Side-chain swaps in a minibinder against a thioesterase family protein

An arginine stood on a loop of the target, held in salt bridges by glutamates of the binder. Beside it lay a proline, and beyond that a patch of helical leucines. The target was a thioesterase family protein from Gammaproteobacteria, and the 91-residue minibinder covered this site with a four-stranded sheet.

Target sequence: MFEFHIDPRFSETDALGHINNTVLPVWFEAARADLFRLVHPRLTRDDWPMILASIKVDFIDQIHLGGGVTIRTGIQKIGTKSFTVEQQAFQHDKLVARGEAVLVWFDYRQQTSQPIPEEVRLLLQPHLLENSPA

Starting binder: GNRLTIVLYYSKYDDEYVLVVGVPSKMESAVSRLLNRLRRKNGNIEVYILRDADGNVWFIPIVPAKDKEGLRLLVEFAAFSQREFEKYKRQ

Structure prediction before any mutation:
Amino acid sequence: MFEFHIDPRFSETDALGHINNTVLPVWFEAARADLFRLVHPRLTRDDWPMILASIKVDFIDQIHLGGGVTIRTGIQKIGTKSFTVEQQAFQHDKLVARGEAVLVWFDYRQQTSQPIPEEVRLLLQPHLLENSPA
Amino acid sequence: GNRLTIVLYYSKYDDEYVLVVGVPSKMESAVSRLLNRLRRKNGNIEVYILRDADGNVWFIPIVPAKDKEGLRLLVEFAAFSQREFEKYKRQ
């Protein structure tokens, strides 16, 4: 799994100091960057080989200003043309949100989905959550 | 933290060879020292480094496909990393 650390900003809060739930998809997107660099190290937009098909965010507990948030990112499963990213957000060592993202290997020039290349599959496999220590 | 990953591939869009070496974090110093020596020999080697929460470090050196010396140095780095991992496993 990869880790991403965020300090919540005042501009991301409501009037009571709670982080607005609409921020979480943006935080989860940012937290996927290391995984993306592993499989596509240049991160260039012109040859970006993936399309986001869906996201799911579970809001488990309130997130507060004044405490750092750690997001852990791993792989839930790897299909033929897609893989599912699993994400977990912690504040003060407490799970506060969970995310899933389905990425499809995609050729933007042909506008078609593609099988995940074998080299990419080999790079994703070490990050499968079923292989992580308890 | 107890696995070795080595993947070498050609990036058609960038016309480059990309090597990915994942090693246990305890090996970072030894592997980084070799990679830095190779980069001093060849200024065309660009490197990304990633660290995961599972005790691994990922070295991603990249060279232009036309740089045959650079590709040879990437293969040397992979072979060294494998030998260092075998020593690490015995300890």
């Amino acid at each position: 799994m990869f880790e991403f650390h965020i300090d919540p900003r005042f501009s991301e809060t409501d009037a009571l100091g709670h982080i607005n739930n609409t921020v979480l998809p943006v935080w989860f997107e940012a937290a996927r960057a290391d995984l993306f660099r592993l499989v596509h190290p240049r991160l260039t937009r012109d040859d970006w080989p993936m399309i986001l098909a869906s996201i799911k965010v579970d809001f488990i507990d309130q997130i507060h200003l004044g405490g750092g948030v750690t997001i852990r990112t791993g792989i839930q499963k790897i299909g033929t043309k897609s893989f599912t990213v699993e994400q977990q957000a912690f504040q003060h060592d407490k799970l506060v949100a969970r995310g899933e993202a389905v990425l499809v290997w995609f050729d933007y020039r042909q506008q078609t989905s593609q099988p995940i290349p074998e080299e990419v599959r080999l790079l994703l496999q070490p990050h499968l959550l079923e292989n992580s220590p308890a | 933290g107890n696995r070795l990953t080595i993947v070498l591939y050609y990036s058609k869009y960038d016309d480059e060879y990309v090597l990915v070496v994942g090693v246990p974090s305890k090996m970072e110093s030894a592997v980084s020292r070799l990679l830095n020596r190779l980069r001093r020999k060849n200024g065309n080697i660009e490197v990304y480094i990633l660290r995961d929460a599972d005790g691994n470090v990922w070295f991603i050196p990249i060279v232009p496909a036309k740089d045959k010396e650079g590709l040879r140095l990437l293969v040397e780095f992979a072979a060294f990393s494998q030998r260092e991992f075998e020593k690490y496993k015995r300890q």

Every structure here was predicted, and every verdict on binding was computed from those structures rather than measured. Each trial made swaps in the best binder so far, called the reference, which changed only when a variant outranked it.

1. The first trial was D14E+V20L+Y48H. Binder D14 sat near the like-charged target D47, V20 touched target L123, and Y48 lay against target R37 and P41. The variant's predicted affinity fell sharply. No reliable bound arrangement emerged, so the contacts could not show which swap was responsible.

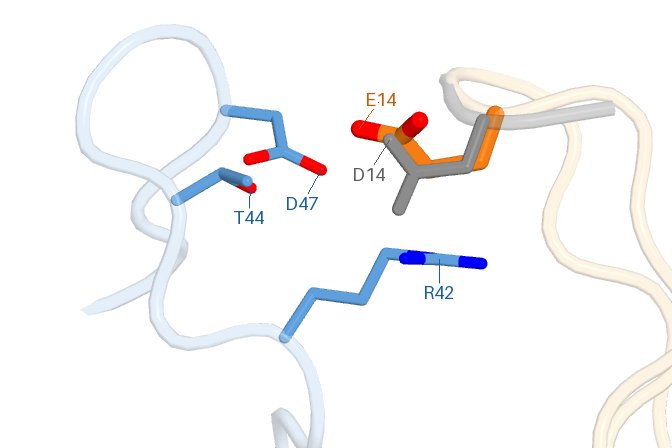
D14E beside target R42, T44 and D47, with the old side chain gray, the new one orange and target residues blue. Dashes in these pictures mark polar contacts in a single prediction; the text follows the consensus of the predictions, so the two can differ.

2. V7M+E16Y changed a valine nestled among target E119, L122 and L123, and a glutamate paired with target R42. The affinity prediction was a steep decline from the reference. Methionine kept the valine's neighbors, but tyrosine merely rested against R42, and binder contacts with target L38, P41 and H127 thinned. Losing the charge pair may have hurt, as may the longer methionine.

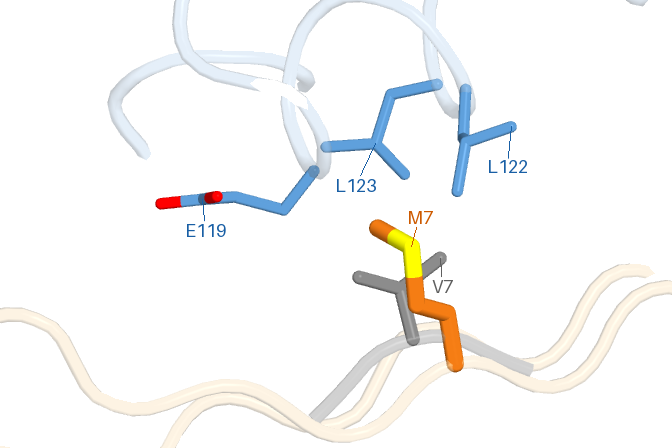
V7M among target E119, L122 and L123.

3. In Y13S+N56Y+Q82K, only the loop tyrosine had a steady partner, target D47. With these swaps made, binding was expected to be better, and the variant became the reference. Binder S13 formed a hydrogen bond to D47. A short hydroxyl side chain suits a nearby carboxylate and plausibly helped, although its effect was not separated from the other swaps.

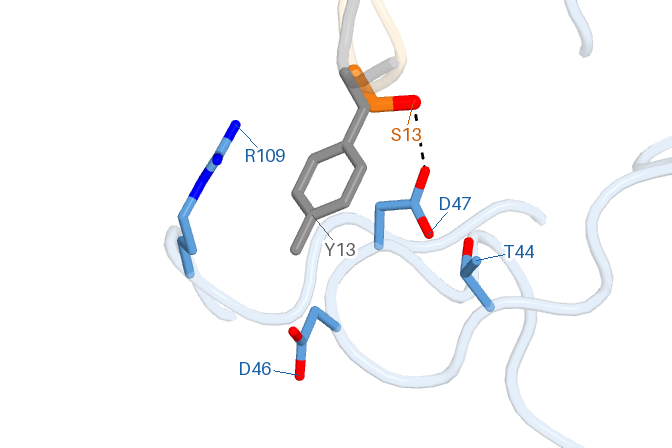
Y13S near target T44, D46, D47 and R109.

4. E46K+L50I+D54N altered a glutamate bridged to target R42, a leucine seated among target F2, D34, R37 and L38, and an aspartate hydrogen-bonded to the backbone of target M1. For this variant, modelled binding deteriorated badly. Isoleucine and asparagine kept the old contacts, while lysine found no lasting partner. Reversing the charge beside an arginine was the likeliest cause, though isoleucine's different branching could have contributed.

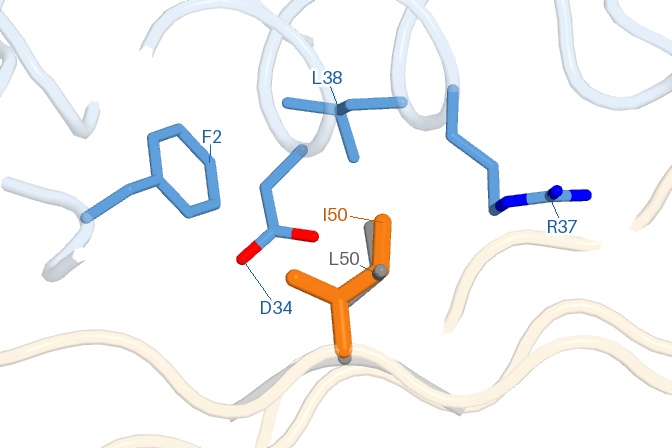
L50I among target F2, D34, R37 and L38.

5. Y48W+I60V replaced a tyrosine that touched target R37 and P41 and, in this reference, hydrogen-bonded to R42, along with an isoleucine lying on target L38 and P41. Predicted binding weakened relative to the reference. Tryptophan kept only R37, and valine scarcely reached the target. Binder Y9 gained hydrogen bonds to the target backbone, but binder S13 lost its bond to target D47. Poorer coverage of the proline probably outweighed the gains.

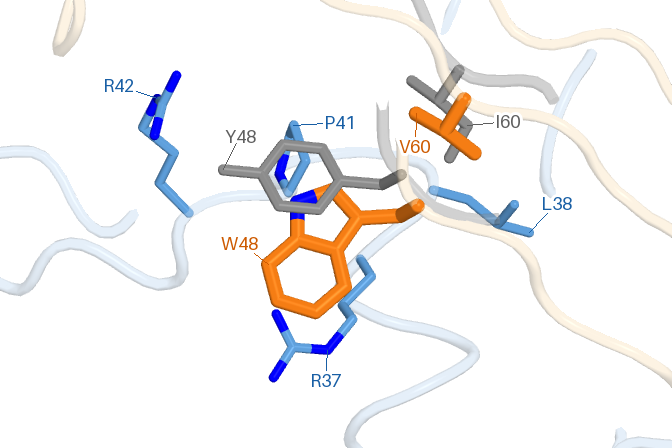
Y48W+I60V beside target R37, L38, P41 and R42.

6. Next came V7M+Y9Q+D52N. The valine had touched target E119, L122 and L123, the tyrosine target E119, and the aspartate target F2. The variant's computed affinity decreased greatly, and the binder could not be placed with confidence. V7M had now featured in two large losses, which cast suspicion on it without isolating it.

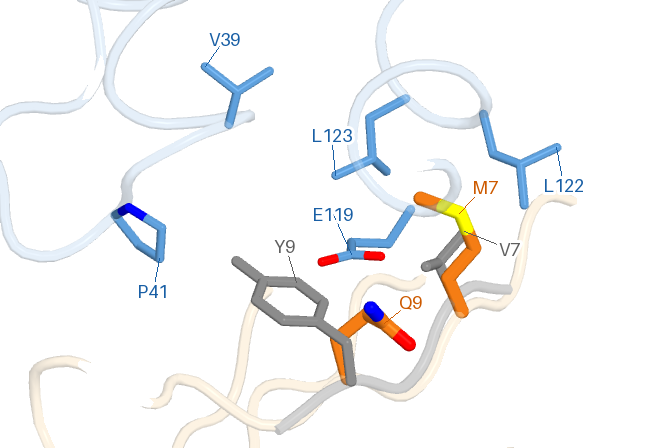
V7M+Y9Q overlaid on the reference pose, near target V39, P41, E119, L122 and L123.

7. N42H+Y48F changed a binder loop residue with no steady partner and removed the hydroxyl from the tyrosine beside target R37, P41 and R42. The prediction showed no real departure from the reference. Phenylalanine still lay against R37 and P41 but made no hydrogen bond to R42, suggesting that the ring mattered more than its hydroxyl.

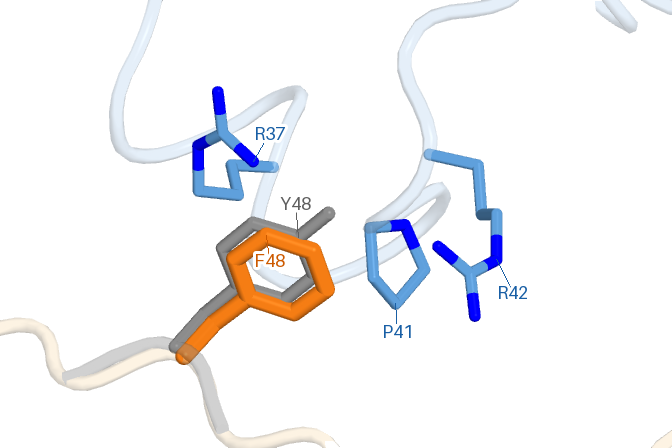
Y48F beside target R37, P41 and R42.

8. R3W+D14S+I62L replaced an arginine touching target P126, the aspartate near target D47, and an isoleucine on target P41. With these swaps, binding was expected to be comparable. Leucine kept the proline contact, tryptophan and serine had no steady partners, and binder W58 slipped off target L38. Either these changes mattered little, or relief of charge repulsion offset the lost packing.

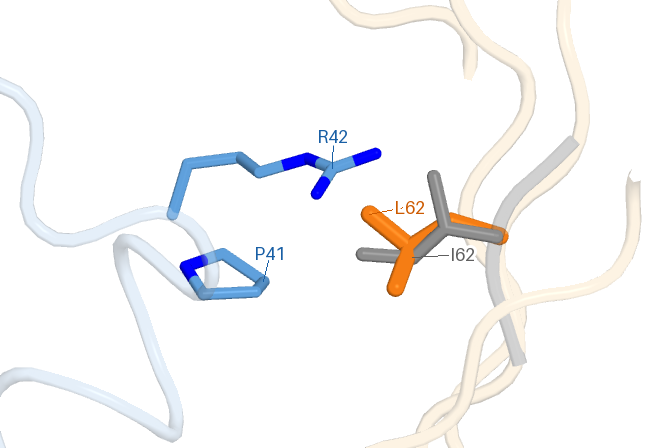
I62L beside target P41 and R42.

9. In R3V+V7I+S13N, the arginine had touched target P126, the valine target E119, L122 and L123, and the serine had bonded to target D47. For this variant, predicted binding deteriorated. Binder V3 lost the proline, I7 kept only the leucines, and N13 touched the aspartate without a hydrogen bond. Any of these losses could have explained the decline.

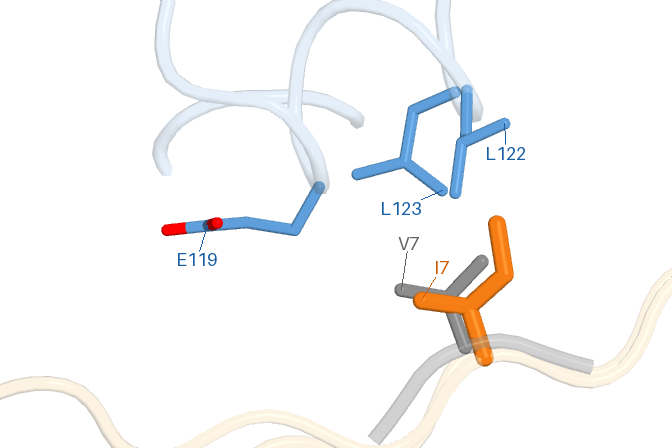
V7I among target E119, L122 and L123.

10. Y9K+D54T exchanged a tyrosine resting on target E119 and the aspartate bonded to the backbone of target M1. Modelled binding fell below the reference. Lysine still touched E119 and bonded to the backbone of target V39, and binder V18 met target P41, but threonine only grazed M1. The new contacts apparently did not repay the loss of the ring, the M1 bond, or both.

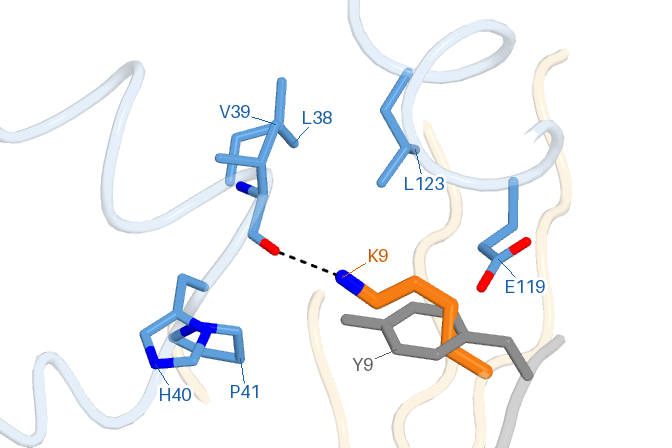
Y9K near target V39, P41, E119 and L123.

11. I6V+V20T+I62L involved an isoleucine with no steady target contact, the valine on target L123, and the isoleucine on target P41. The variant's predicted affinity increased, making it the new reference. Threonine and leucine kept the same partners, and binder E16 now also packed against target R42. Threonine resembles valine in shape, which probably preserved the fit, but the contacts did not clearly explain the gain.

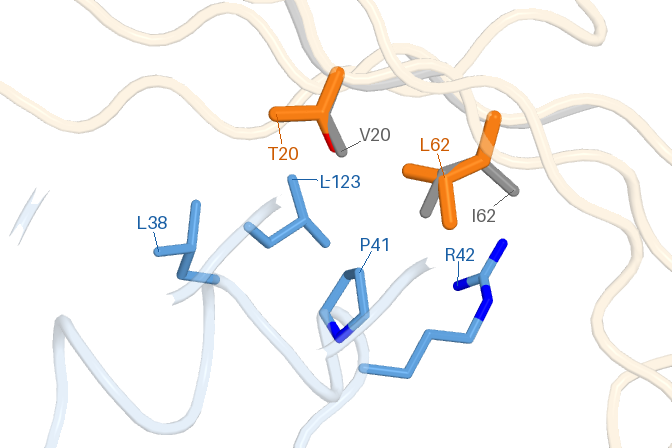
V20T+I62L with target L38, P41, R42 and L123.

12. G1S+L62I changed the binder's first residue, which had no steady partner, and returned the leucine on target P41 to isoleucine. The affinity prediction was about level with the reference. Isoleucine held the proline, while binder E16 lost its added packing on target R42. Either aliphatic side chain seemed to serve here.

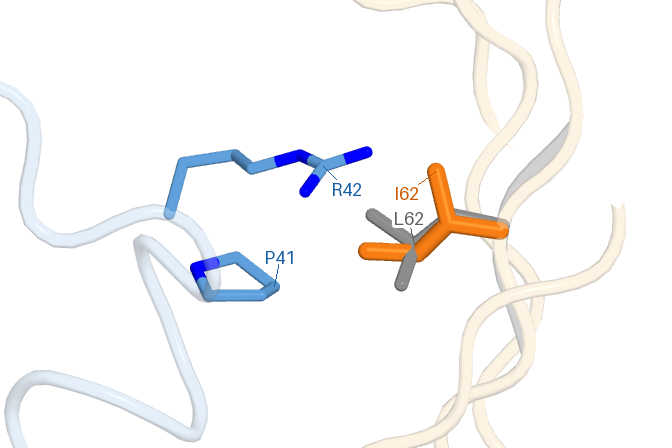
L62I beside target P41 and R42.

13. T20Y+I60Y put tyrosines in place of the threonine on target L123 and the isoleucine on target L38 and P41. With both swaps made, binding was expected to be far poorer. No trustworthy complex was obtained. Large rings on the sheet may have left too little room for the target's helices.

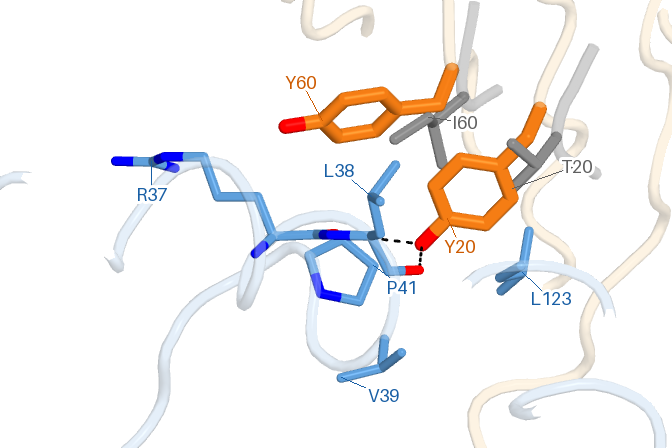
T20Y+I60Y with target R37, L38, V39, P41 and L123.

14. L50K+R51M+I60A altered the leucine among target F2, D34, R37 and L38, an arginine that brushed target F2, and the isoleucine on target L38 and P41. For this variant, computed binding deteriorated severely, and the binder's placement became uncertain. Putting a charge into a packed site while trimming a nearby side chain to alanine probably undermined the hydrophobic center.

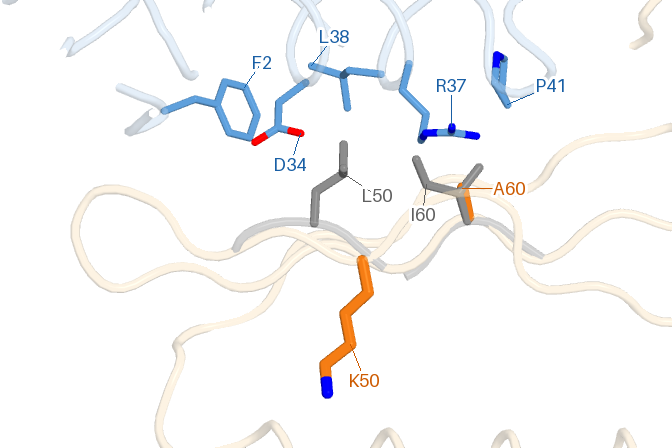
L50K+I60A overlaid on the reference pose, with target F2, D34, R37, L38 and P41.

15. T5F+Y48F+D52F replaced a threonine skimming target L122 and P126, the tyrosine on target R37 and P41, and the aspartate on target F2. Predicted binding dropped far below the reference. Binder F5 reached target P126 and the other rings kept their predecessors' partners, but binder R3, E16 and L50 lost packing on target P126, R42 and F2, respectively. Since Y48F had been tolerated, crowding at binder position 5 or 52 seemed more likely to blame.

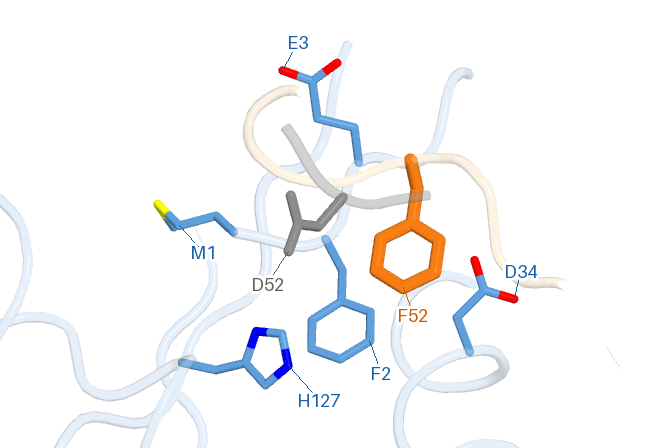
D52F near target M1, F2, E3, D34 and H127.

16. S13K+D14T+V18L changed the serine bonded to target D47, the aspartate next to it, and a valine just reaching target P41. The variant's modelled affinity decreased. Lysine lost the hydrogen bond and approached the like-charged target R109, while threonine hardly met D47. Binder L18 settled on the proline as binder L62 left it. The missing bond and new repulsion offered a plausible explanation.

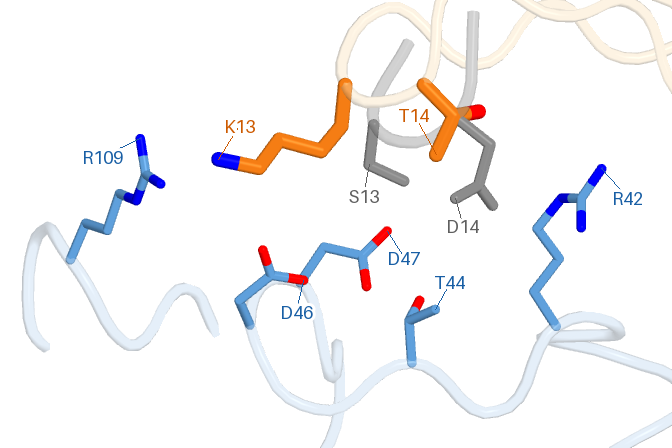
S13K+D14T near target R42, D47 and R109.

17. In V7Y+T20I+E46T, the valine had touched target E119 and L123, the threonine target L123, and the glutamate had paired with target R42. The affinity prediction was a large decline from the reference, with no dependable pose to inspect. Added bulk facing L123 and removal of the salt-bridging glutamate were both reasonable suspects.

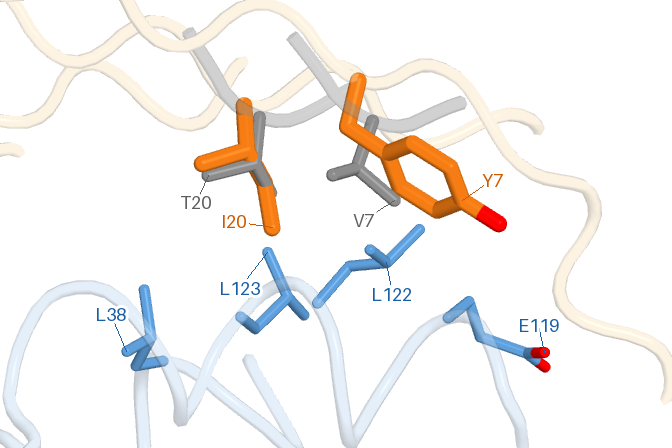
V7Y+T20I with target L38, E119, L122 and L123.

18. D14F+Y48F+D54Q replaced the aspartate near target D47, the tyrosine on target R37 and P41, and the aspartate bonded to target M1. With these swaps, binding was expected to be similar. Binder F14 lay against target H40 and R42, the other ring kept its contacts, and glutamine preserved the M1 backbone bond, though binder E16 lost its packing on the arginine. Retaining the main interactions probably accounted for the even result.

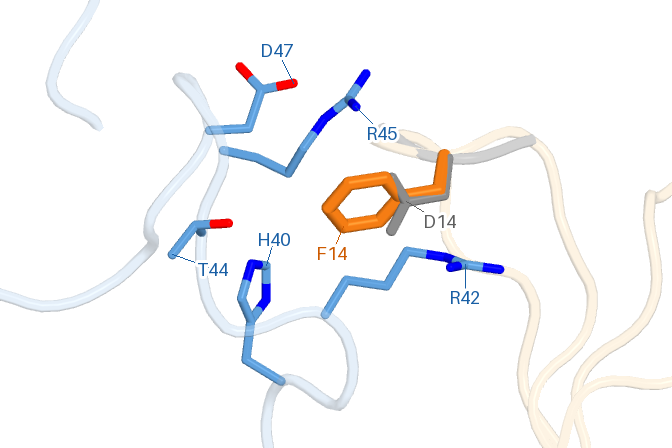
D14F near target H40, R42 and D47.

19. L62I+V75K changed the leucine on target P41 and a helix valine with no steady target contact. Predicted binding improved over the reference, and both swaps were kept. Isoleucine stayed on the proline, lysine found no steady partner, and binder E16 lost its packing on target R42. Because L62I had been neutral alongside G1S, V75K was the likelier contributor, for reasons the contacts did not reveal.

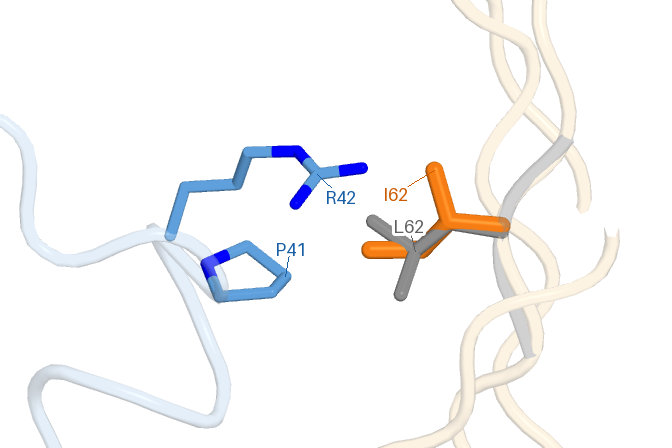
L62I next to target P41 and R42.

The variant from trial 19 was the best overall, ranking far above the start in predicted binding. It carried I6V+Y13S+V20T+N56Y+V75K+Q82K, with position 62 back at isoleucine.

Final binder: GNRLTVVLYYSKSDDEYVLTVGVPSKMESAVSRLLNRLRRKNGNIEVYILRDADGYVWFIPIVPAKDKEGLRLLKEFAAFSKREFEKYKRQ

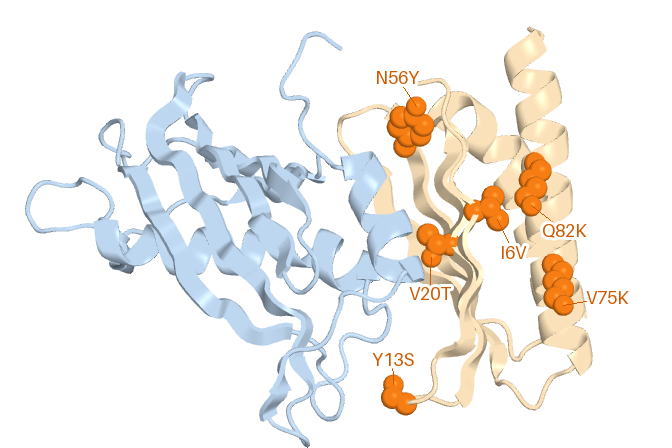
The final complex, with the target pale blue, the binder pale orange and side chains that differ from the start as orange spheres.

Taken together, the predictions favored a sheet of compact side chains: binder L50 against target F2 and L38, binder V7 and threonine or valine at 20 against target L123, and binder I60 with isoleucine or leucine at 62 against target P41. Tyrosine or phenylalanine at binder position 48 covered target R37 and P41, and binder W58, never swapped, met target L38, P126 and H127. Around this center, they favored binder E16 and E46 for target R42, a serine at binder position 13 for target D47, and a side chain at binder position 54 able to hydrogen-bond to the backbone of target M1.

They disfavored variants that removed either glutamate, enlarged binder positions 7 or 20, shrank or enlarged 60, charged 50, or put rings at 5 and 52. Because swaps always came in groups, these preferences remained inferences, and every gain included a swap with no steady target contact.